Mutating a nanobody against a DUF2093 protein

The target is a DUF2093 domain-containing protein from Alphaproteobacteria.

Target sequence: MDNMSKPAIVEYGPGQFKIVSQGSYVLCAVTGQRIALERLKYWSVEHQEAYATLDAVHQRHDKPLNSGD

Starting nanobody, numbered sequentially along the chain: QVQLVESGGGLVQAGDSLRLACAASGITSSVSLYGWFRQAPGKEREYIARILSKSGRAYYADSVKGRYTISRDNAKNTAYLQMNSLKPEDTANYYCAASTSKVYIAGQDPYDYWGQGTQVTVSS

Folding the sequences together gives this model.
Amino acid sequence: MDNMSKPAIVEYGPGQFKIVSQGSYVLCAVTGQRIALERLKYWSVEHQEAYATLDAVHQRHDKPLNSGD
Amino acid sequence: QVQLVESGGGLVQAGDSLRLACAASGITSSVSLYGWFRQAPGKEREYIARILSKSGRAYYADSVKGRYTISRDNAKNTAYLQMNSLKPEDTANYYCAASTSKVYIAGQDPYDYWGQGTQVTVSS
Repeated sequence: MDNMSKPAIVEYGPGQFKIVSQGSYVLCAVTGQRIALERLKYWSVEHQEAYATLDAVHQRHDKPLNSGD
Repeated sequence: QVQLVESGGGLVQAGDSLRLACAASGITSSVSLYGWFRQAPGKEREYIARILSKSGRAYYADSVKGRYTISRDNAKNTAYLQMNSLKPEDTANYYCAASTSKVYIAGQDPYDYWGQGTQVTVSS
């Protein structure tokens, strides 16, 4: 059984995520790239979606992560 | 300026209940996350609970699960912590925290704002 061909279903929380259905990756909501769960760094709890890179985060949101400017 | 002001602390007896409130003012964006923490004298600050403001989904530390309930009122930009069955070991300064961030980063603290704390003292 090849877990790399099976996406996980993940519930995103503040500061952590929980695997709801077993798998080895999620898809970036912006680029469609596979993100291995051990490399998952960026997500939105409100939209329940993950991002492969900081550039993808910036494209998805109209401000940087630091909105105190 | 964003400010968080905690209230509702005080001196109570073991077994009593208290309800803490955290009022956020000066918010230019919606609060996305509230958190409650506590720090007893000589100890490190301890996470207690957090709540997502939009969905209302709550998360608790194991040390308080079943005794504490976090809630919020988005119209008032206020979070609450209902503390039941208080024990002397719950004695601490209780701090509210809040985030207006839309994206979370693994390993990074999500809270942008912290209150000054409210003292809860539980006598035996």

Every structure and binding outcome here comes from a model, and none has been measured.

The predicted outcome for the binder mutations Thr100→Asn + Tyr104→Lys, compared with the starting design, is a loss. Both sit in CDR3. Thr100 has no lasting contact with the target, whereas Tyr104 rests against the target's Pro14, Trp43 and Val45 and makes a backbone-to-backbone hydrogen bond with Trp43. The variant has no reliable pose. A charged lysine seems a poor substitute for a ring in this nonpolar patch, though the two mutations cannot be judged separately.

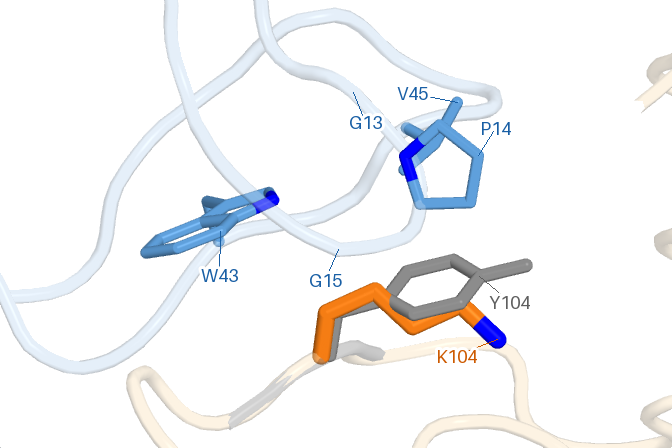
Tyr104→Lys near the target's Pro14, Trp43 and Val45, with the old side chain in gray, the new one in orange and target residues in blue. Throughout, dashed lines are the polar contacts of just the one model drawn; the discussion ignores those that don't recur across predictions.

Should Ile105→Tyr be made, predicted recognition of the target stays about the same. In CDR3, Ile105 lies against the target's Lys41, Tyr42 and Leu65, and the tyrosine keeps only Tyr42. The pose shifts: the binder's Ala106 stops packing against target Lys41, while its Gly107 gains a backbone hydrogen bond to target Gly15. These changes may cancel out. The starting design remains the incumbent, the best so far.

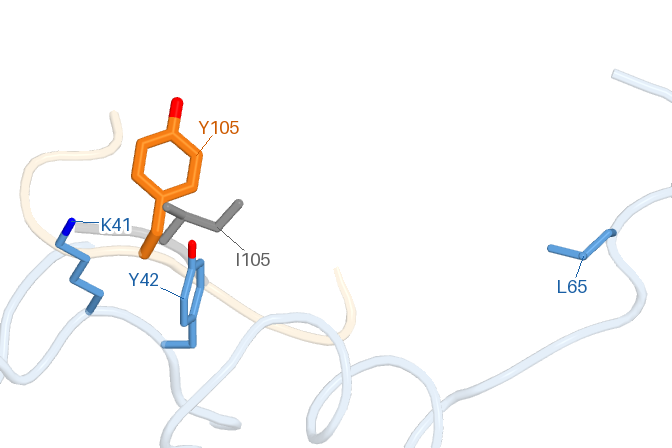
Ile105→Tyr beside the target's Lys41, Tyr42 and Leu65.

With Ile105→Met in place, the binder is predicted to underperform the incumbent. Isoleucine's contacts with the target's Lys41, Tyr42 and Leu65 give way to an uncertain pose. Methionine is also hydrophobic, but more flexible than isoleucine or tyrosine, so this spot may prefer a side chain that holds its shape.

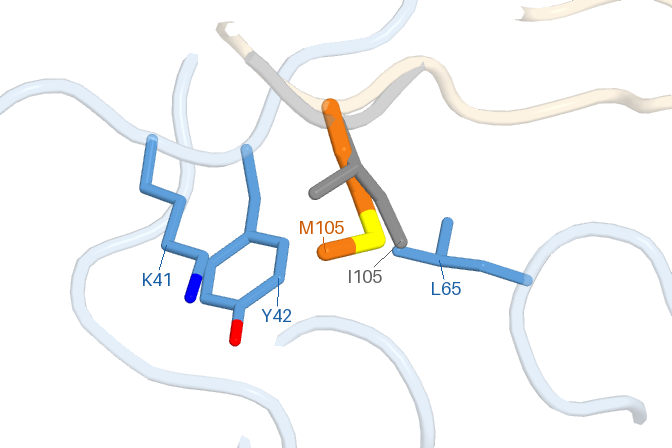
Ile105→Met with the target's Lys41, Tyr42 and Leu65.

Modelled binding after Leu52→Asn + Val103→Ile is worse than the incumbent's. Leu52, in CDR2, touches the target's Pro14 and Val45, while Val103, in CDR3, nestles among the target's Tyr51, Val57, His61 and Leu65. The variant cannot be placed with confidence. A polar amide on a greasy surface could be responsible, as could an extra carbon in a snug space.

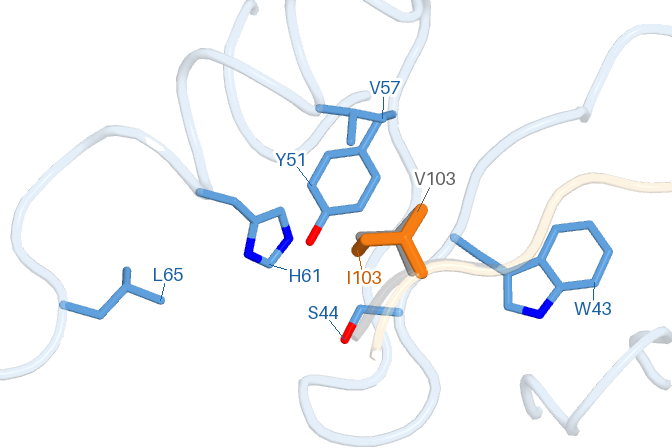
Val103→Ile among the target's Tyr51, Val57, His61 and Leu65.

The Ser30→Arg variant is predicted to be a stronger binder than the incumbent. Serine at this CDR1 position makes no stable contact, but arginine forms a salt bridge with the target's Glu46, and the pose shifts. Its length and positive charge probably let it reach an acidic group that serine cannot. This variant becomes the incumbent.

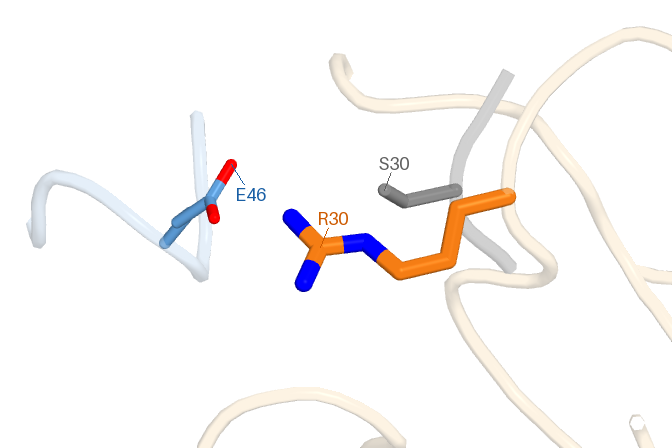
Ser30→Arg and the target's Glu46.

For Tyr104→Trp, the predicted call is reduced binding. Tyrosine fits against the target's Pro14, Trp43 and Val45, but with tryptophan the model finds no dependable pose. As this is the only mutation, it suggests that being aromatic is not enough here, and that the size and shape of the ring matter too.

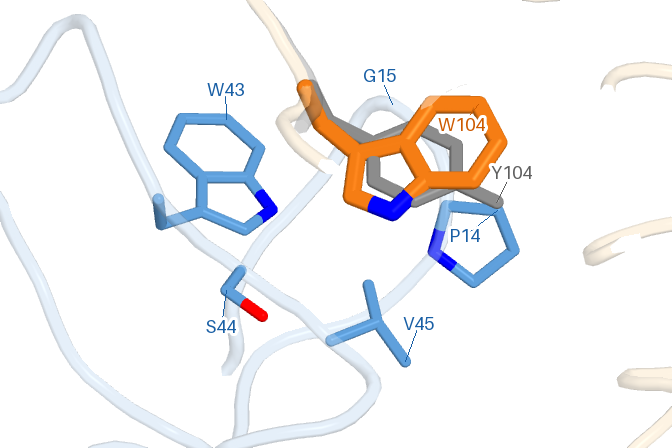
Tyr104→Trp near the target's Pro14, Trp43 and Val45.

The computed outcome for Ser101→Ile + Tyr104→Gly, set against the incumbent, is a large loss. Ser101 in CDR3 has no steady partner on the target, and the variant's pose is unresolved. Glycine could in principle keep the backbone hydrogen bond to target Trp43, but it removes all side-chain packing and loosens the loop. That is a plausible cause, although Ile101 may contribute.

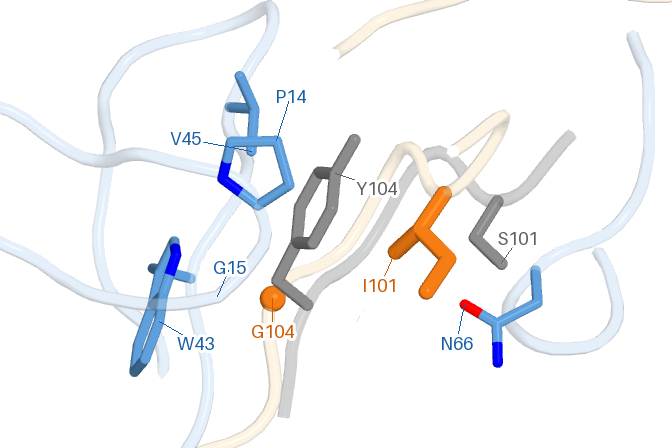
Ser101→Ile + Tyr104→Gly, with the target's Pro14, Trp43, Val45 and Asn66.

Should Tyr59→Leu be made, recognition of the target is expected to improve greatly. Tyr59 in CDR2 leans on the target's Pro14, whereas leucine makes no consistent contact. The binder's Arg50 also eases away from Pro14, and its Pro110, in CDR3, now settles against the target's Pro14 and Gly15. One reading is that the bulky tyrosine stood in the way of a better fit for CDR3. The new incumbent carries Arg30 and Leu59.

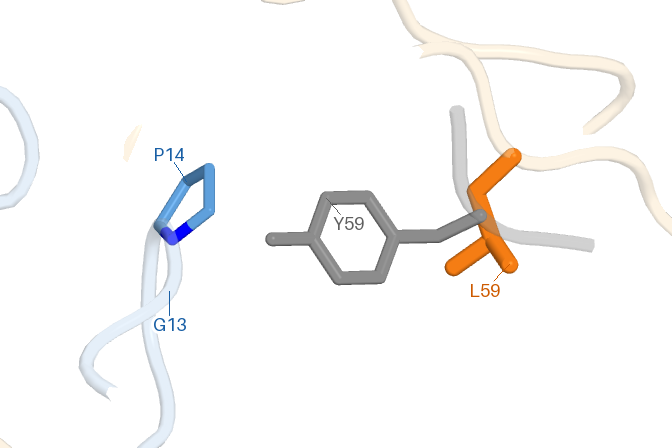
Tyr59→Leu beside the target's Gly13 and Pro14.

With Leu33→Ile + Lys54→Arg in place, the modelled binder falls far short of the incumbent. Locally, little changes: isoleucine in CDR1 still touches the target's Pro14, and arginine in CDR2 keeps the salt bridge to target Glu46, though without lysine's packing. The pose shifts, however, and the binder's Leu52 loses Pro14 as its Arg50 regains it. These contacts do not readily explain so large a drop, or say which mutation causes it.

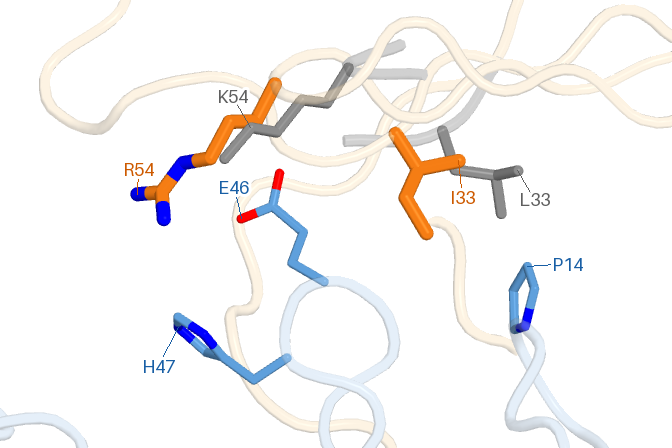
Leu33→Ile + Lys54→Arg, with the target's Pro14, Glu46 and His47.

Predicted binding after Arg50→Lys + Tyr104→Thr is far worse than the incumbent's, and no trustworthy pose emerges. Arg50, in CDR2, only grazes the target's Pro14 by now, and lysine preserves its charge. Threonine is too short to cover the target's Pro14, Trp43 and Val45 as tyrosine does, making it the likelier culprit, though the pairing leaves this open.

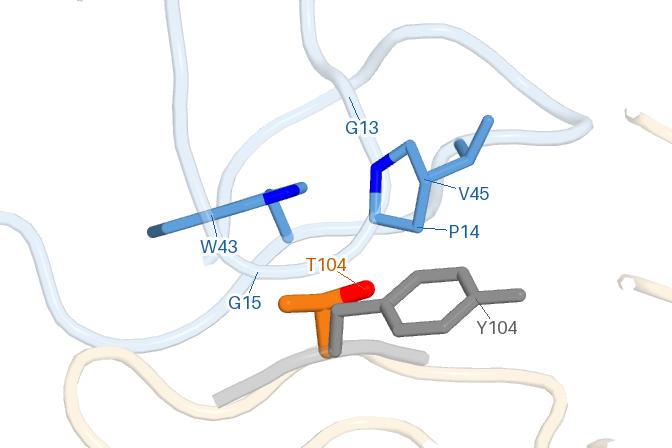
Tyr104→Thr near the target's Pro14, Trp43 and Val45.

The Lys54→Ser variant is about level with the incumbent in predicted binding. Lysine packs against the target's Glu46 and forms a salt bridge with it, while serine hardly reaches it. That bridge appears dispensable, perhaps because the binder's Arg30 already pairs with the same glutamate. The incumbent keeps Lys54.

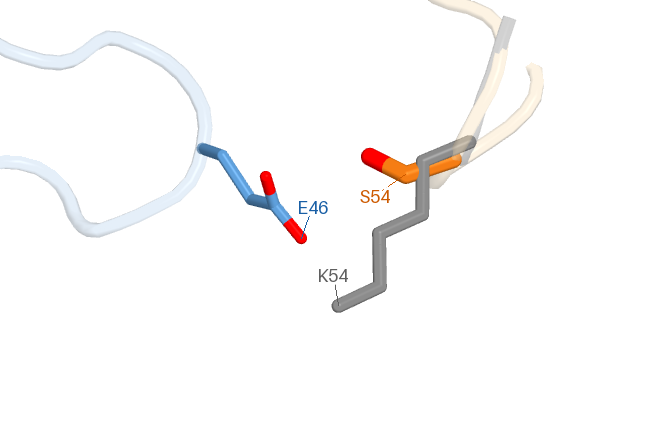
Lys54→Ser and the target's Glu46.

For Tyr104→Arg, the model calls a steep fall in binding. Tyrosine's contacts with the target's Pro14, Trp43 and Val45 are replaced by a pose too uncertain to interpret. Arginine has a flat end group, but it is charged and sits on a flexible chain, so it probably cannot reproduce the ring's fit on this nonpolar surface.

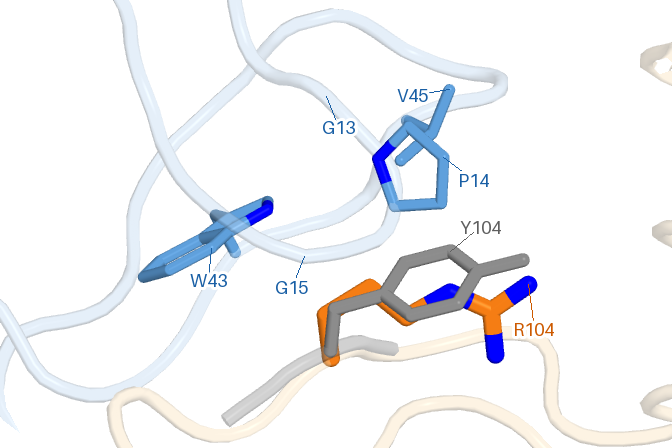
Tyr104→Arg with the target's Pro14, Trp43 and Val45.

The predicted outcome for Tyr104→Val + Ala106→Tyr is a large loss relative to the incumbent. Ala106 in CDR3 tucks against the target's Lys41 and Trp43 and shares a backbone hydrogen bond with Lys41. The variant has no convincing pose. Valine may leave the Tyr104 site underfilled, and tyrosine may crowd the alanine's place, but neither effect is isolated.

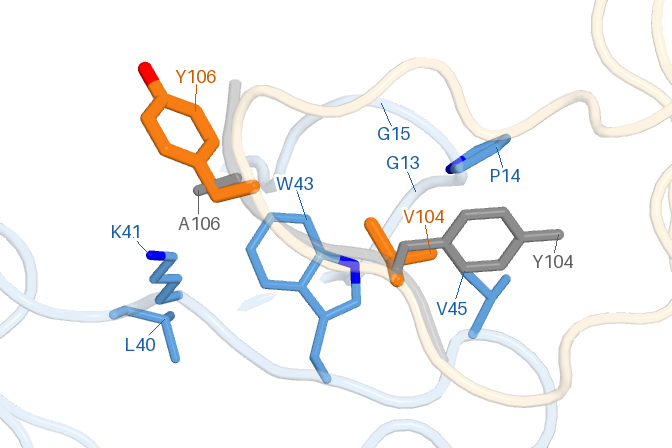
Tyr104→Val + Ala106→Tyr, with the target's Pro14, Lys41, Trp43 and Val45.

Should Ser101→Lys + Ile105→Val be made, computed recognition of the target improves. Lys101, like the serine, has no persistent contact. In the incumbent, Ile105 touches only the target's Lys41 and Tyr42, and valine keeps both with a smaller, similarly rigid side chain. The contacts do not account for the gain, and neither mutation can take the credit alone. Both join Arg30 and Leu59 in the new incumbent.

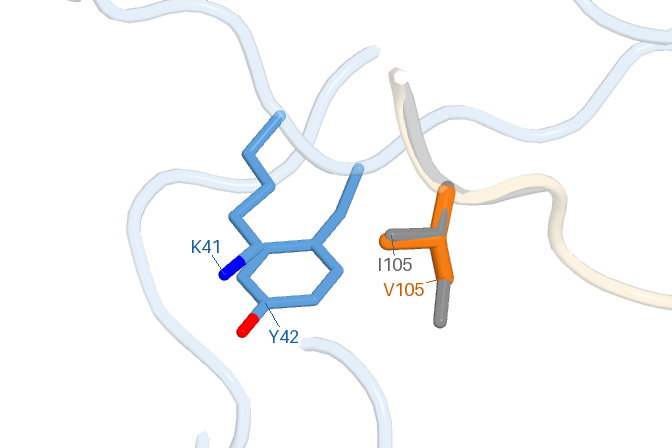
Ile105→Val beside the target's Lys41 and Tyr42.

With Leu52→Phe in place, the binder is expected to lag far behind the incumbent. Phenylalanine meets the target's Pro14 and Val45 just as leucine does, but salt bridges vanish elsewhere: binder Arg30 loses target Glu46, and binder Arg57, in CDR2, loses target Glu11. The larger ring may disturb the neighbouring loops enough to separate these charged pairs.

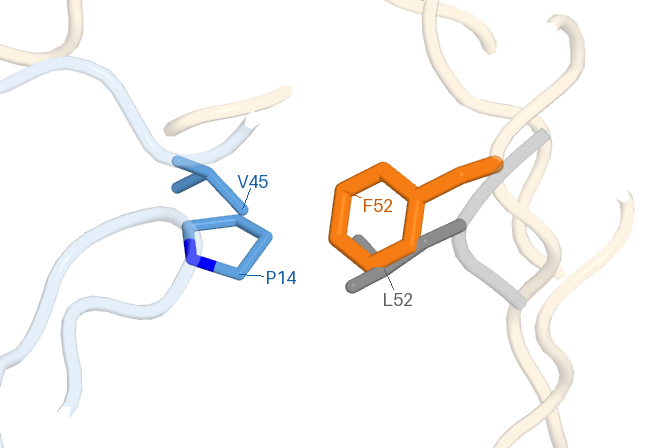
Leu52→Phe against the target's Pro14 and Val45.

Predicted binding after Ala106→Val is on par with the incumbent's. Valine keeps the backbone hydrogen bond to the target's Lys41 and the packing against its Lys41 and Trp43. There seems to be room for the added methyl groups but little reward for them, and Ala106 stays.

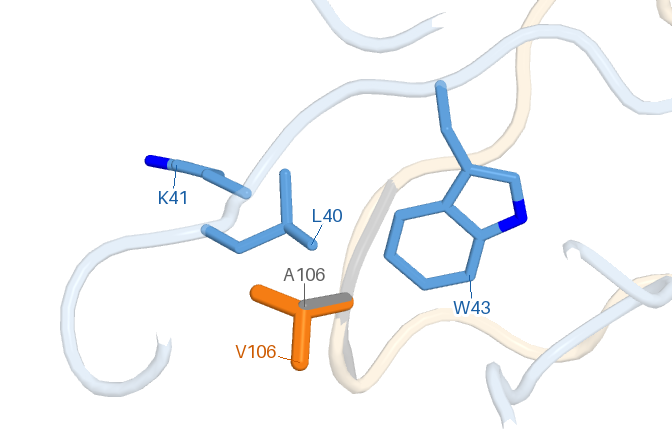
Ala106→Val beside the target's Leu40, Lys41 and Trp43.

The best design overall carries Ser30→Arg + Tyr59→Leu + Ser101→Lys + Ile105→Val. It is predicted to bind far better than the starting nanobody, with a confidently modelled interface.

Final sequence: QVQLVESGGGLVQAGDSLRLACAASGITSRVSLYGWFRQAPGKEREYIARILSKSGRALYADSVKGRYTISRDNAKNTAYLQMNSLKPEDTANYYCAASTKKVYVAGQDPYDYWGQGTQVTVSS

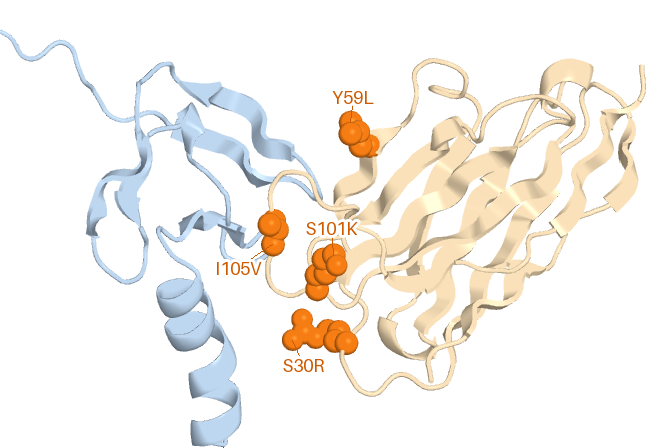
The final complex, with the target in pale blue, the binder in pale orange and the side chains that differ from the start as orange spheres.

The predictions favor a binder whose CDR3 lies along the target's Lys41 to Trp43, secured by backbone hydrogen bonds from Tyr104 and Ala106. Position 104 wants tyrosine: tryptophan and arginine each lower predicted binding on their own, as does every pair of mutations that replaces it. Compact nonpolar side chains suit its neighbours, with Val103 against the target's Tyr51, Val57 and His61, valine or isoleucine at 105, and alanine or valine at 106. Tyrosine is tolerated at 105, but methionine is best avoided. The binder's Lys102 also touches target His61, while Lys101 is supported only in combination with Val105.

Around the target's Pro14, the models favor close nonpolar packing from the binder's Leu33, Leu52, Tyr104 and Pro110, without excess bulk. Leucine is preferred to tyrosine at 59 and to phenylalanine at 52, and even the conservative pair Leu33→Ile + Lys54→Arg is costly. Positive charge belongs opposite the target's acidic residues, with Arg30 reaching Glu46 and Arg57 reaching Glu11. Lys54 appears to matter less, and in the final model it rests against target Glu46 without a salt bridge.